The target was the bacterial enzyme 3-deoxy-D-manno-octulosonate 8-phosphate phosphatase, KdsC.

Target sequence: MEPKIKILFMDVDGTLTDGKIYISNEGEIMKAFNAKDGYGIARLLKDYAIVPVIITGRNSKIVEHRCKEIWITEIYQGVHDKEEKLKEVANSFQCTLEECAYIGDDLNDLGCFEICGFCGCPNDAVDTIKKKSDYICKKDGGDGAVREFIECIILRNGGY

Starting minibinder sequence: MEFDLYKYIKRYIEKYALKKDQTREEFKKDVEEALSLTDKHATEEEKEIYYEVAEEIAEKVKE

Here is the predicted structure of the unmutated complex.
């Protein structure tokens, strides 16, 4: 019997975005997020009692601003070891790793894929991540993949 | 773990509206600004809880 998912960990670049990085001489200048992902995070996860968590290797005030808009309080930026951080956060919520879901798109997510109970990826994720995924989204990163995965989790939990 | 909306909203306010060396007046202003950014995603019940939690935190803000 599979435990219900209580936490969804999300990568940003390539998962919540399409992976393009917009950089000037002054640093990062913009990120493009999907409105349907926003609704999934701010309403669906909240309505179905799933905690959203951001884990990203980059540091971005843009990410912080977006998180504020969509009710994400658990933001972990500048993370060198995502697997270690994920274990820390899960423990702080008194959740087992089997109660954690992860969505990511690239090799730096691989450690998290190895330990989480339910893993997904956007359709345009790298092949290694796709092979490790429990669910491969039909939609691409930044184009609704996270919304699709959220709905998949809720269905898996028996919430519909 | 049990999901607790009150605790979730408290974490949100503490993260996005509460600041070091802040007056109570400044805190209340920041509470309104944070809610205005996410208002379209908040139900009326959630807004009621939001202001209830904000008042609790405001009582602990000195000066």

All structures and binding effects here came from computation, not from measurement.

## Trial 1: Tyr12, Thr38 and Thr43

The starting binder, as the current lead, received three changes: tyrosine 12 to tryptophan, threonine 38 to methionine and threonine 43 to glutamate. Tyr12 had touched target Lys68, Trp71 and Thr73, hydrogen bonding to the Lys68 backbone. Thr38 had hydrogen bonded to target Trp71 and the Glu69 backbone, while Thr43 had only grazed target Arg43.

My read on the prediction was a large loss in affinity. No reliable bound structure emerged, and no single change could be blamed. Like every variant that failed to beat the current lead, this one was discarded.

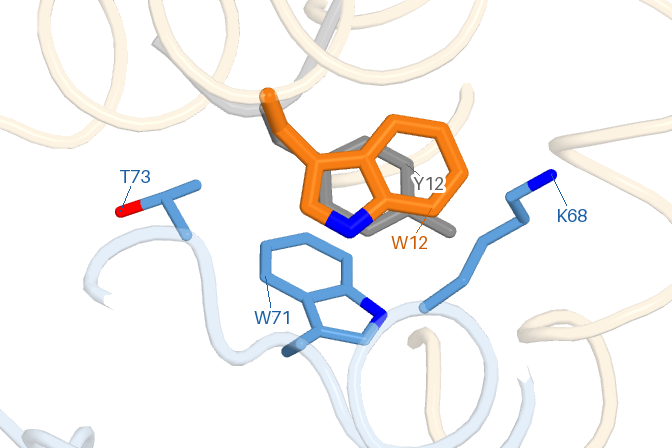
Tyrosine 12 (gray) to tryptophan (orange), with target Lys68, Trp71 and Thr73 (blue). Here and below, any dashes link polar atoms that lie close in one sampled model; the discussion ignores those that don't recur across predictions.

## Trial 2: Tyr12, Leu37 and Glu46

This trial changed tyrosine 12 to leucine, leucine 37 to tyrosine and glutamate 46 to glutamine. Tyr12 had held the target's Lys68 backbone, Leu37 had rested against target His65 and Lys68, and Glu46 had formed salt bridges with target Arg43 and Lys46.

Next to the current lead, the variant was predicted to bind far worse. It could not be placed with confidence, leaving the cause open.

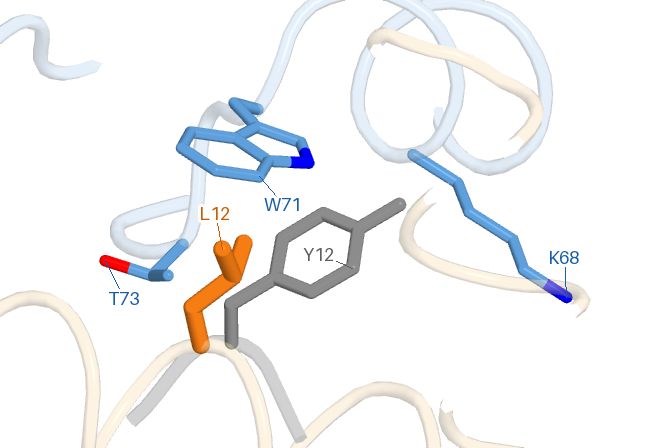
Tyrosine 12 to leucine, with target Lys68, Trp71 and Thr73.

## Trial 3: Tyr16

In the binder's first helix, tyrosine 16 was changed to aspartate. It had lain against target Lys68 and Thr73 and hydrogen bonded to the Ile72 backbone.

For this variant, modelled binding deteriorated sharply. No dependable complex resulted, perhaps because a short carboxylate could neither cover that surface nor donate the hydrogen bond.

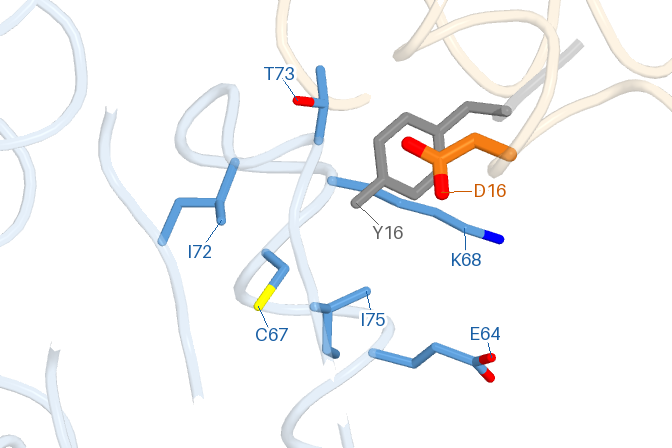
Tyrosine 16 to aspartate, with target Lys68, Ile72 and Thr73.

## Trial 4: Tyr50

In the binder's third helix, tyrosine 50 was changed to valine. It had just brushed target Trp71.

The variant looked like neither a better nor a worse binder in the prediction. Valine made similarly faint contact, suggesting that the ring had contributed little.

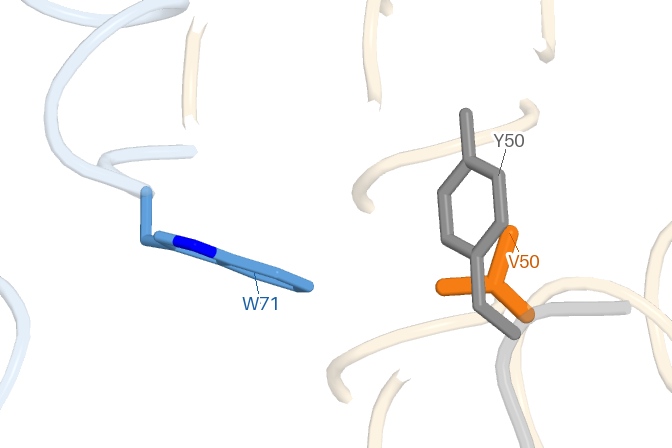
Tyrosine 50 to valine, with target Trp71.

## Trial 5: Arg11

Binder arginine 11, in the first helix, was changed to threonine. It had touched target Thr73 and Phe93 and formed a salt bridge with Glu74.

Under this change, computed affinity held steady. Threonine kept only the contact with target Thr73, so the bridge seemed dispensable. Charge pairs often barely repay the cost of shedding water.

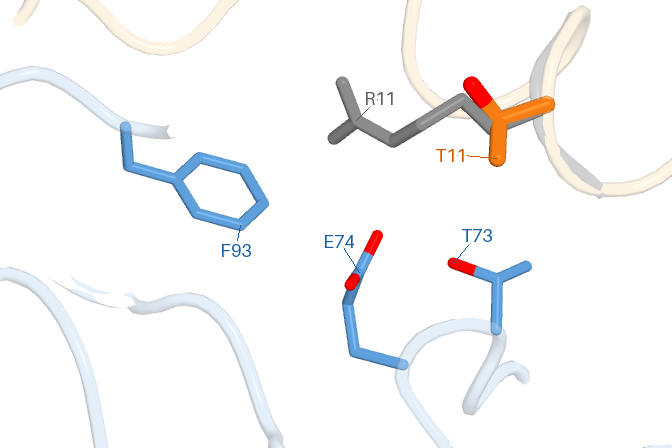
Arginine 11 to threonine, with target Thr73, Glu74 and Phe93.

## Trial 6: Met1

At the binder's amino terminus, methionine 1 was changed to serine. It had leaned on target Lys6, Val51, Phe93 and Cys95.

I read the prediction as no real difference. Serine found no lasting contact, which suggested that this terminal residue had been no anchor.

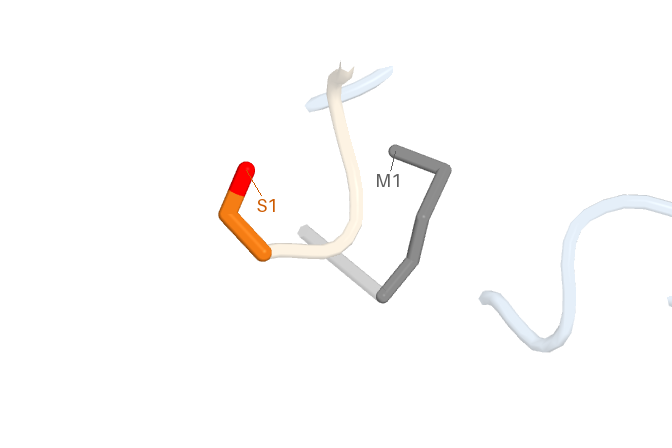
Methionine 1 to serine, with the old binder overlaid on the new pose.

## Trial 7: Ile9

Binder isoleucine 9, in the first helix, was changed to leucine. It had sat against Trp71, in a target loop.

Compared with the current lead, the variant was expected to bind worse. Its position on the target was uncertain. The two side chains differ only in branching, so shape may have mattered.

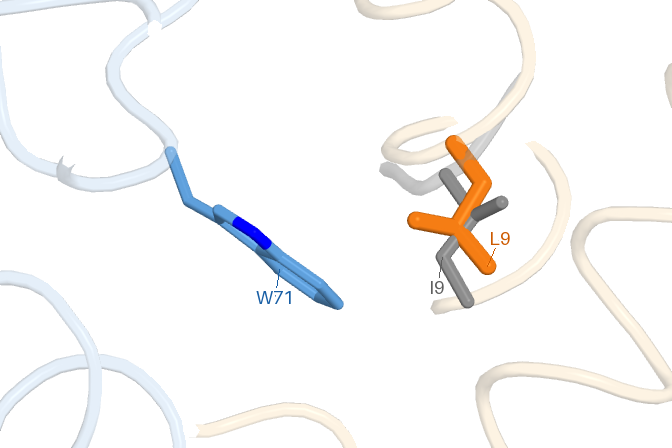
Isoleucine 9 to leucine, with target Trp71.

## Trial 8: His41

In the binder's second helix, histidine 41 was changed to arginine. It had touched target Ala42 and Ile70, and its backbone had hydrogen bonded to target Arg43.

For this variant, predicted binding weakened. Arginine kept the backbone bond but lost the packing, and binder Thr38 lost its bond to target Glu69. A flexible, charged chain probably suited this nonpolar patch less than a ring did.

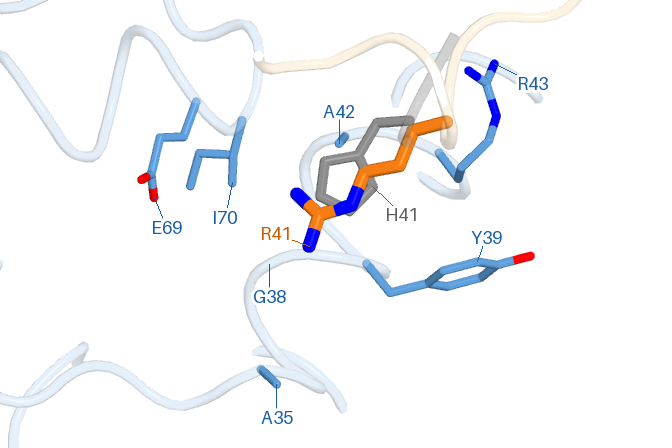
Histidine 41 to arginine, with target Ala42, Arg43, Glu69 and Ile70.

## Trial 9: Met1, Tyr16 and Glu46

This trial changed methionine 1 to tyrosine, tyrosine 16 to aspartate and glutamate 46 to tryptophan. On the target, these had respectively touched the patch around Val51, bonded to the Ile72 backbone, and paired with Arg43 and Lys46.

The modelled variant looked like a far worse binder. It had no trustworthy placement. Aspartate 16 had been very damaging alone and may have sufficed here.

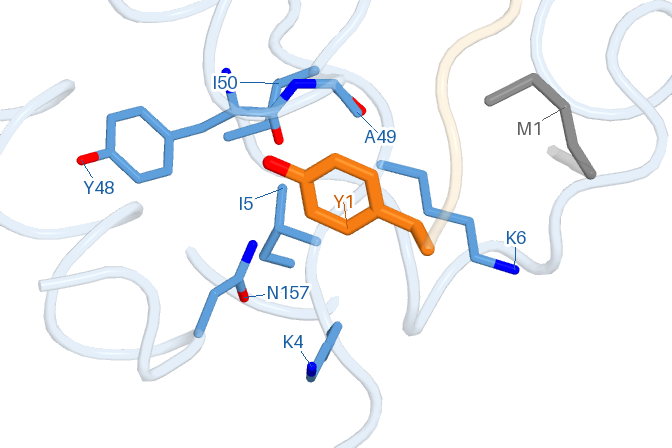
Methionine 1 to tyrosine, overlaid on the earlier design's pose, with target Lys6, Tyr48 and Ala49.

## Trial 10: Leu37

Binder leucine 37, in the second helix, was changed to asparagine. It had contacted target His65 and Lys68.

With this change, predicted affinity stayed about level. Asparagine still reached target Lys68, so the His65 contact appeared to matter little.

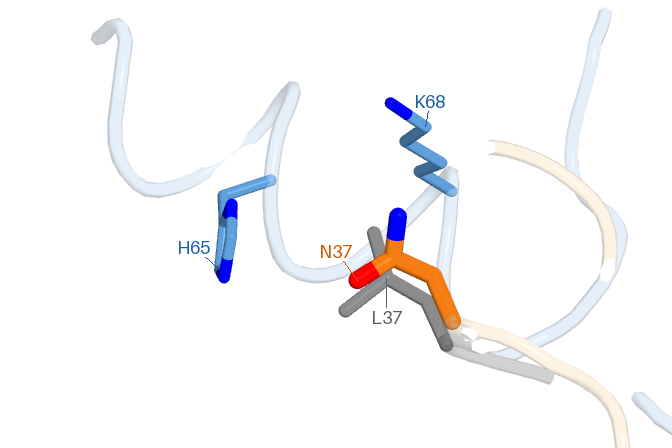
Leucine 37 to asparagine, with target His65 and Lys68.

## Trial 11: Tyr12

Binder tyrosine 12, in the first helix, was changed to glutamine. It had nestled among target Lys68, Trp71 and Thr73, bonded to the Lys68 backbone.

My reading was a large loss in predicted affinity. No convincing complex formed. Glutamine can also donate hydrogen bonds, so tyrosine's reach and flat ring probably counted, consistent with the earlier trials that replaced it.

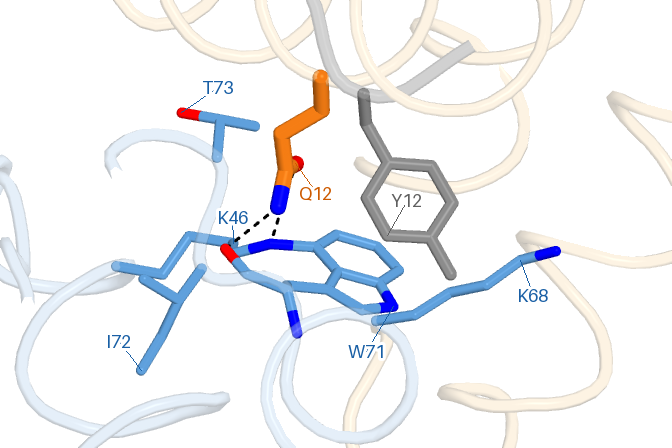
Tyrosine 12 to glutamine, with target Lys68, Trp71 and Thr73.

## Trial 12: Ile9

Binder isoleucine 9, whose only target partner was Trp71, was changed to methionine.

Next to the current lead, the variant was computed to bind worse. Methionine still touched target Trp71, while other contacts came and went. These shifts did not clearly explain the loss.

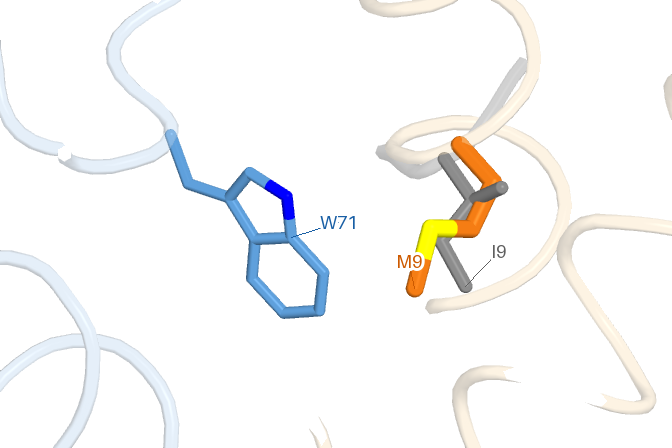
Isoleucine 9 to methionine, with target Trp71.

## Trial 13: Ile9

The same neighbour of target Trp71, binder isoleucine 9, was changed to serine.

For this variant, modelled binding declined. Serine made no stable contact, and binder Leu5 and Glu46 stopped packing against target Lys46. With leucine and methionine also losing, isoleucine's particular shape seemed to matter, possibly for the binder's own helix packing.

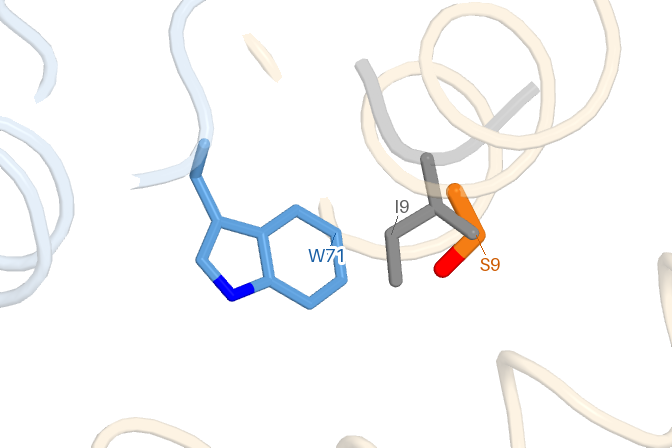
Isoleucine 9 to serine, with target Trp71.

## Trial 14: Thr38

In the binder's second helix, threonine 38 was changed to serine. It had touched target Glu69 and Trp71, hydrogen bonding to both.

The variant looked like a better binder in the prediction and became the current lead. Serine lay against target Trp71 and bonded to it through its own backbone. Its Glu69 contacts disappeared, as did binder Ile9's packing on Trp71. Removing a methyl group may have eased crowding, but the contacts alone did not explain the gain.

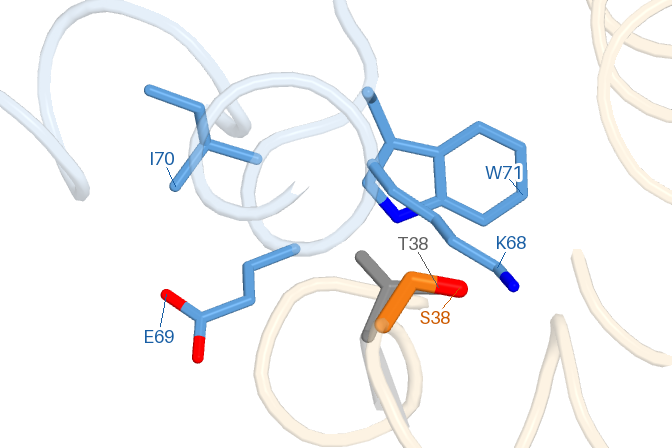
Threonine 38 to serine, with target Glu69, Ile70 and Trp71.

## Trial 15: Glu46

Binder glutamate 46, in the third helix, was changed to tyrosine. It had paired with target Arg43 and Lys46, close to the like charge of Asp47.

Under this change, predicted affinity went down. Tyrosine touched target Lys46 and hydrogen bonded to Asp47, which apparently did not make up for the lost salt bridges.

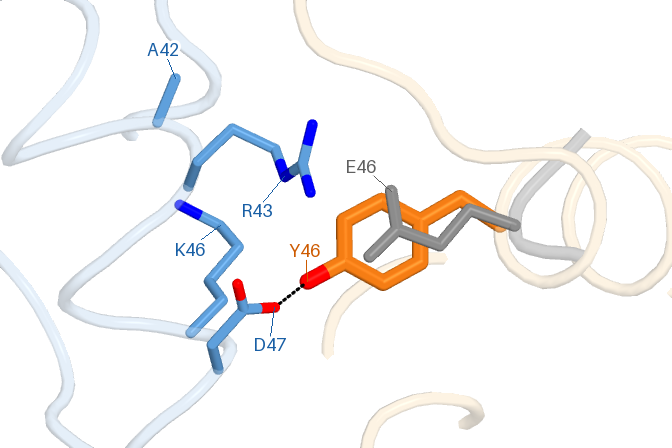
Glutamate 46 to tyrosine, with target Arg43, Lys46 and Asp47.

## Trial 16: Tyr50

Binder tyrosine 50, which now rested against target Trp71, was changed to arginine.

I read this prediction as a large loss in affinity. Arginine kept that contact but brought a positive charge near target Lys46. Since valine had been tolerated earlier, repulsion was a likelier cause than the missing ring.

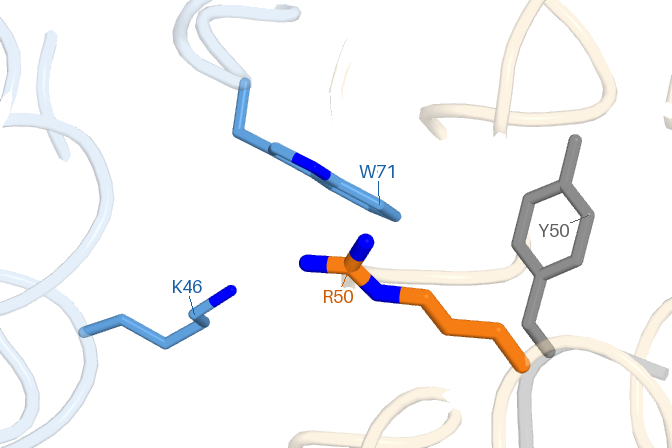
Tyrosine 50 to arginine, with target Lys46 and Trp71.

## Trial 17: Asp4, His41 and Ala42

This trial changed binder aspartate 4 to arginine, histidine 41 to tyrosine and alanine 42 to leucine. His41 had contacted target Ala42, Arg43 and Ile70. Of the two loop residues, Asp4 had lacked a stable partner and binder Ala42 had skimmed target Arg43 and Trp71.

Against the current lead, the variant was predicted to bind better, and all three changes were kept. Arg4 reached target Ala49, and Leu42 met target Trp71. Tyr41 retained histidine's contacts and added target Gly38 and Tyr39. Target Trp71 also regained binder Ile9 and gained a hydrogen bond with binder Ser38. Broader packing probably helped, though no change could be credited alone.

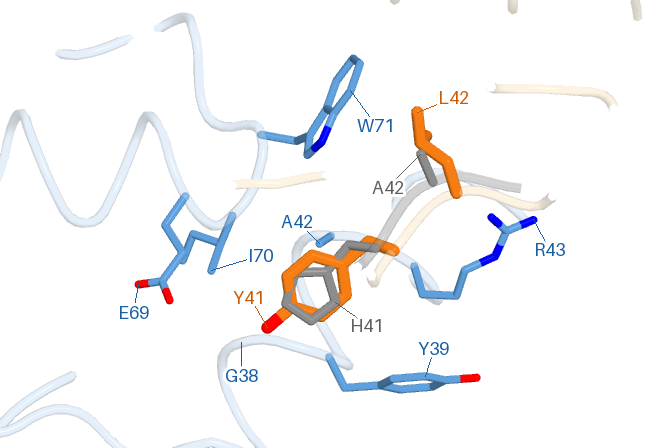
Histidine 41 to tyrosine and alanine 42 to leucine, with target Gly38, Tyr39, Ile70 and Trp71.

## Trial 18: Tyr8

In the binder's first helix, tyrosine 8 was changed to histidine. It had lain against target Lys46 and Trp71.

The variant looked neither better nor worse in predicted binding, and tyrosine stayed. Histidine touched target Trp71 and hydrogen bonded to its backbone, while binder Glu46 lost its bridge to target Lys46. Gains and losses may have cancelled.

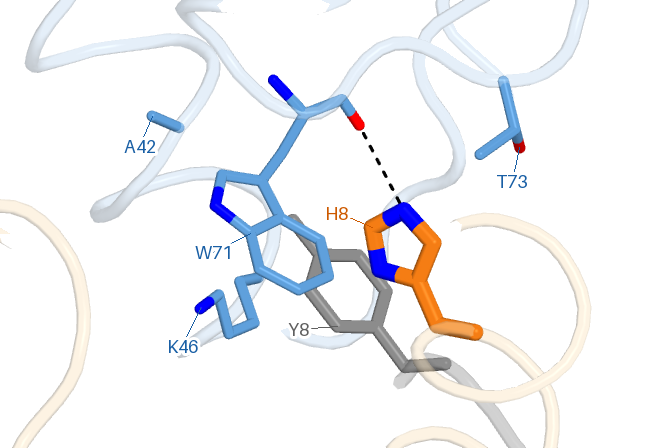
Tyrosine 8 to histidine, with target Lys46, Trp71 and Thr73.

## Trial 19: Asp39

Binder aspartate 39, in the second helix, was changed to glycine. It had made no lasting contact with the target.

For this variant, predicted binding improved, and it became the current lead. Glycine had no stable partner either, but binder Tyr16, Lys40 and Tyr41 gained packing against target Thr73, Glu69 and Trp71, respectively. The effect was probably indirect, perhaps a small adjustment of the helix.

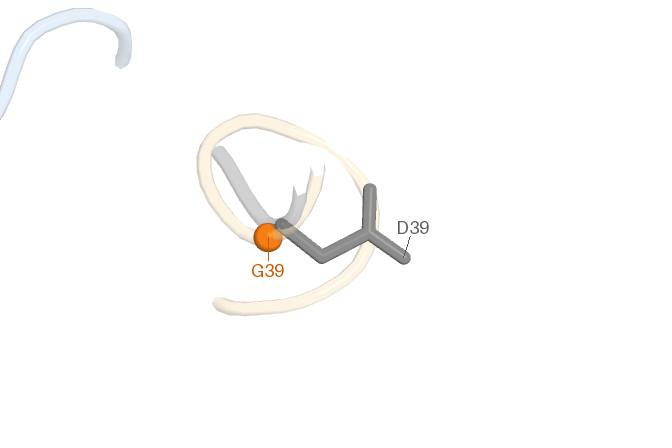
Aspartate 39 to glycine, with no target residue near enough to show.

## What the target wanted

The best design came from trial 19 and was predicted to bind far better than the start, with a confidently modelled interface. It carried aspartate 4 to arginine, threonine 38 to serine, aspartate 39 to glycine, histidine 41 to tyrosine and alanine 42 to leucine.

Final sequence: MEFRLYKYIKRYIEKYALKKDQTREEFKKDVEEALSLSGKYLTEEEKEIYYEVAEEIAEKVKE

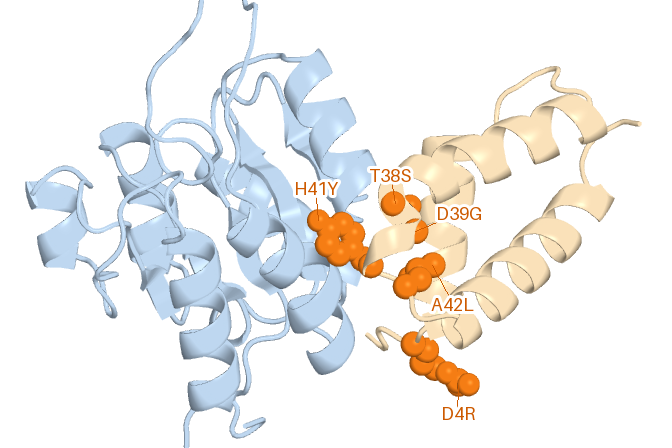
The final complex, with the target pale blue, the binder pale orange and the changed side chains as orange spheres.

The predictions favored a binder that surrounded target Trp71 and hydrogen bonded to the nearby backbone at Lys68 and Ile72. In the binder's first helix, that meant tyrosines at 12 and 16 and isoleucine at 9, with either tyrosine or histidine at 8. In and just after the second helix, they favored serine at 38, glycine at 39 and a ring at 41, with Tyr41 and Leu42 tested only together with Arg4. Glutamate at 46 suited the target's basic Arg43 and Lys46.

Binder positions 1, 11 and 37 each tolerated a polar replacement with fewer contacts, and 50 tolerated valine. The predictions argued against replacing Tyr12, Tyr16 or Ile9, against removing the negative charge at 46, and against arginine at 41 or 50, close to the target's own positive charges.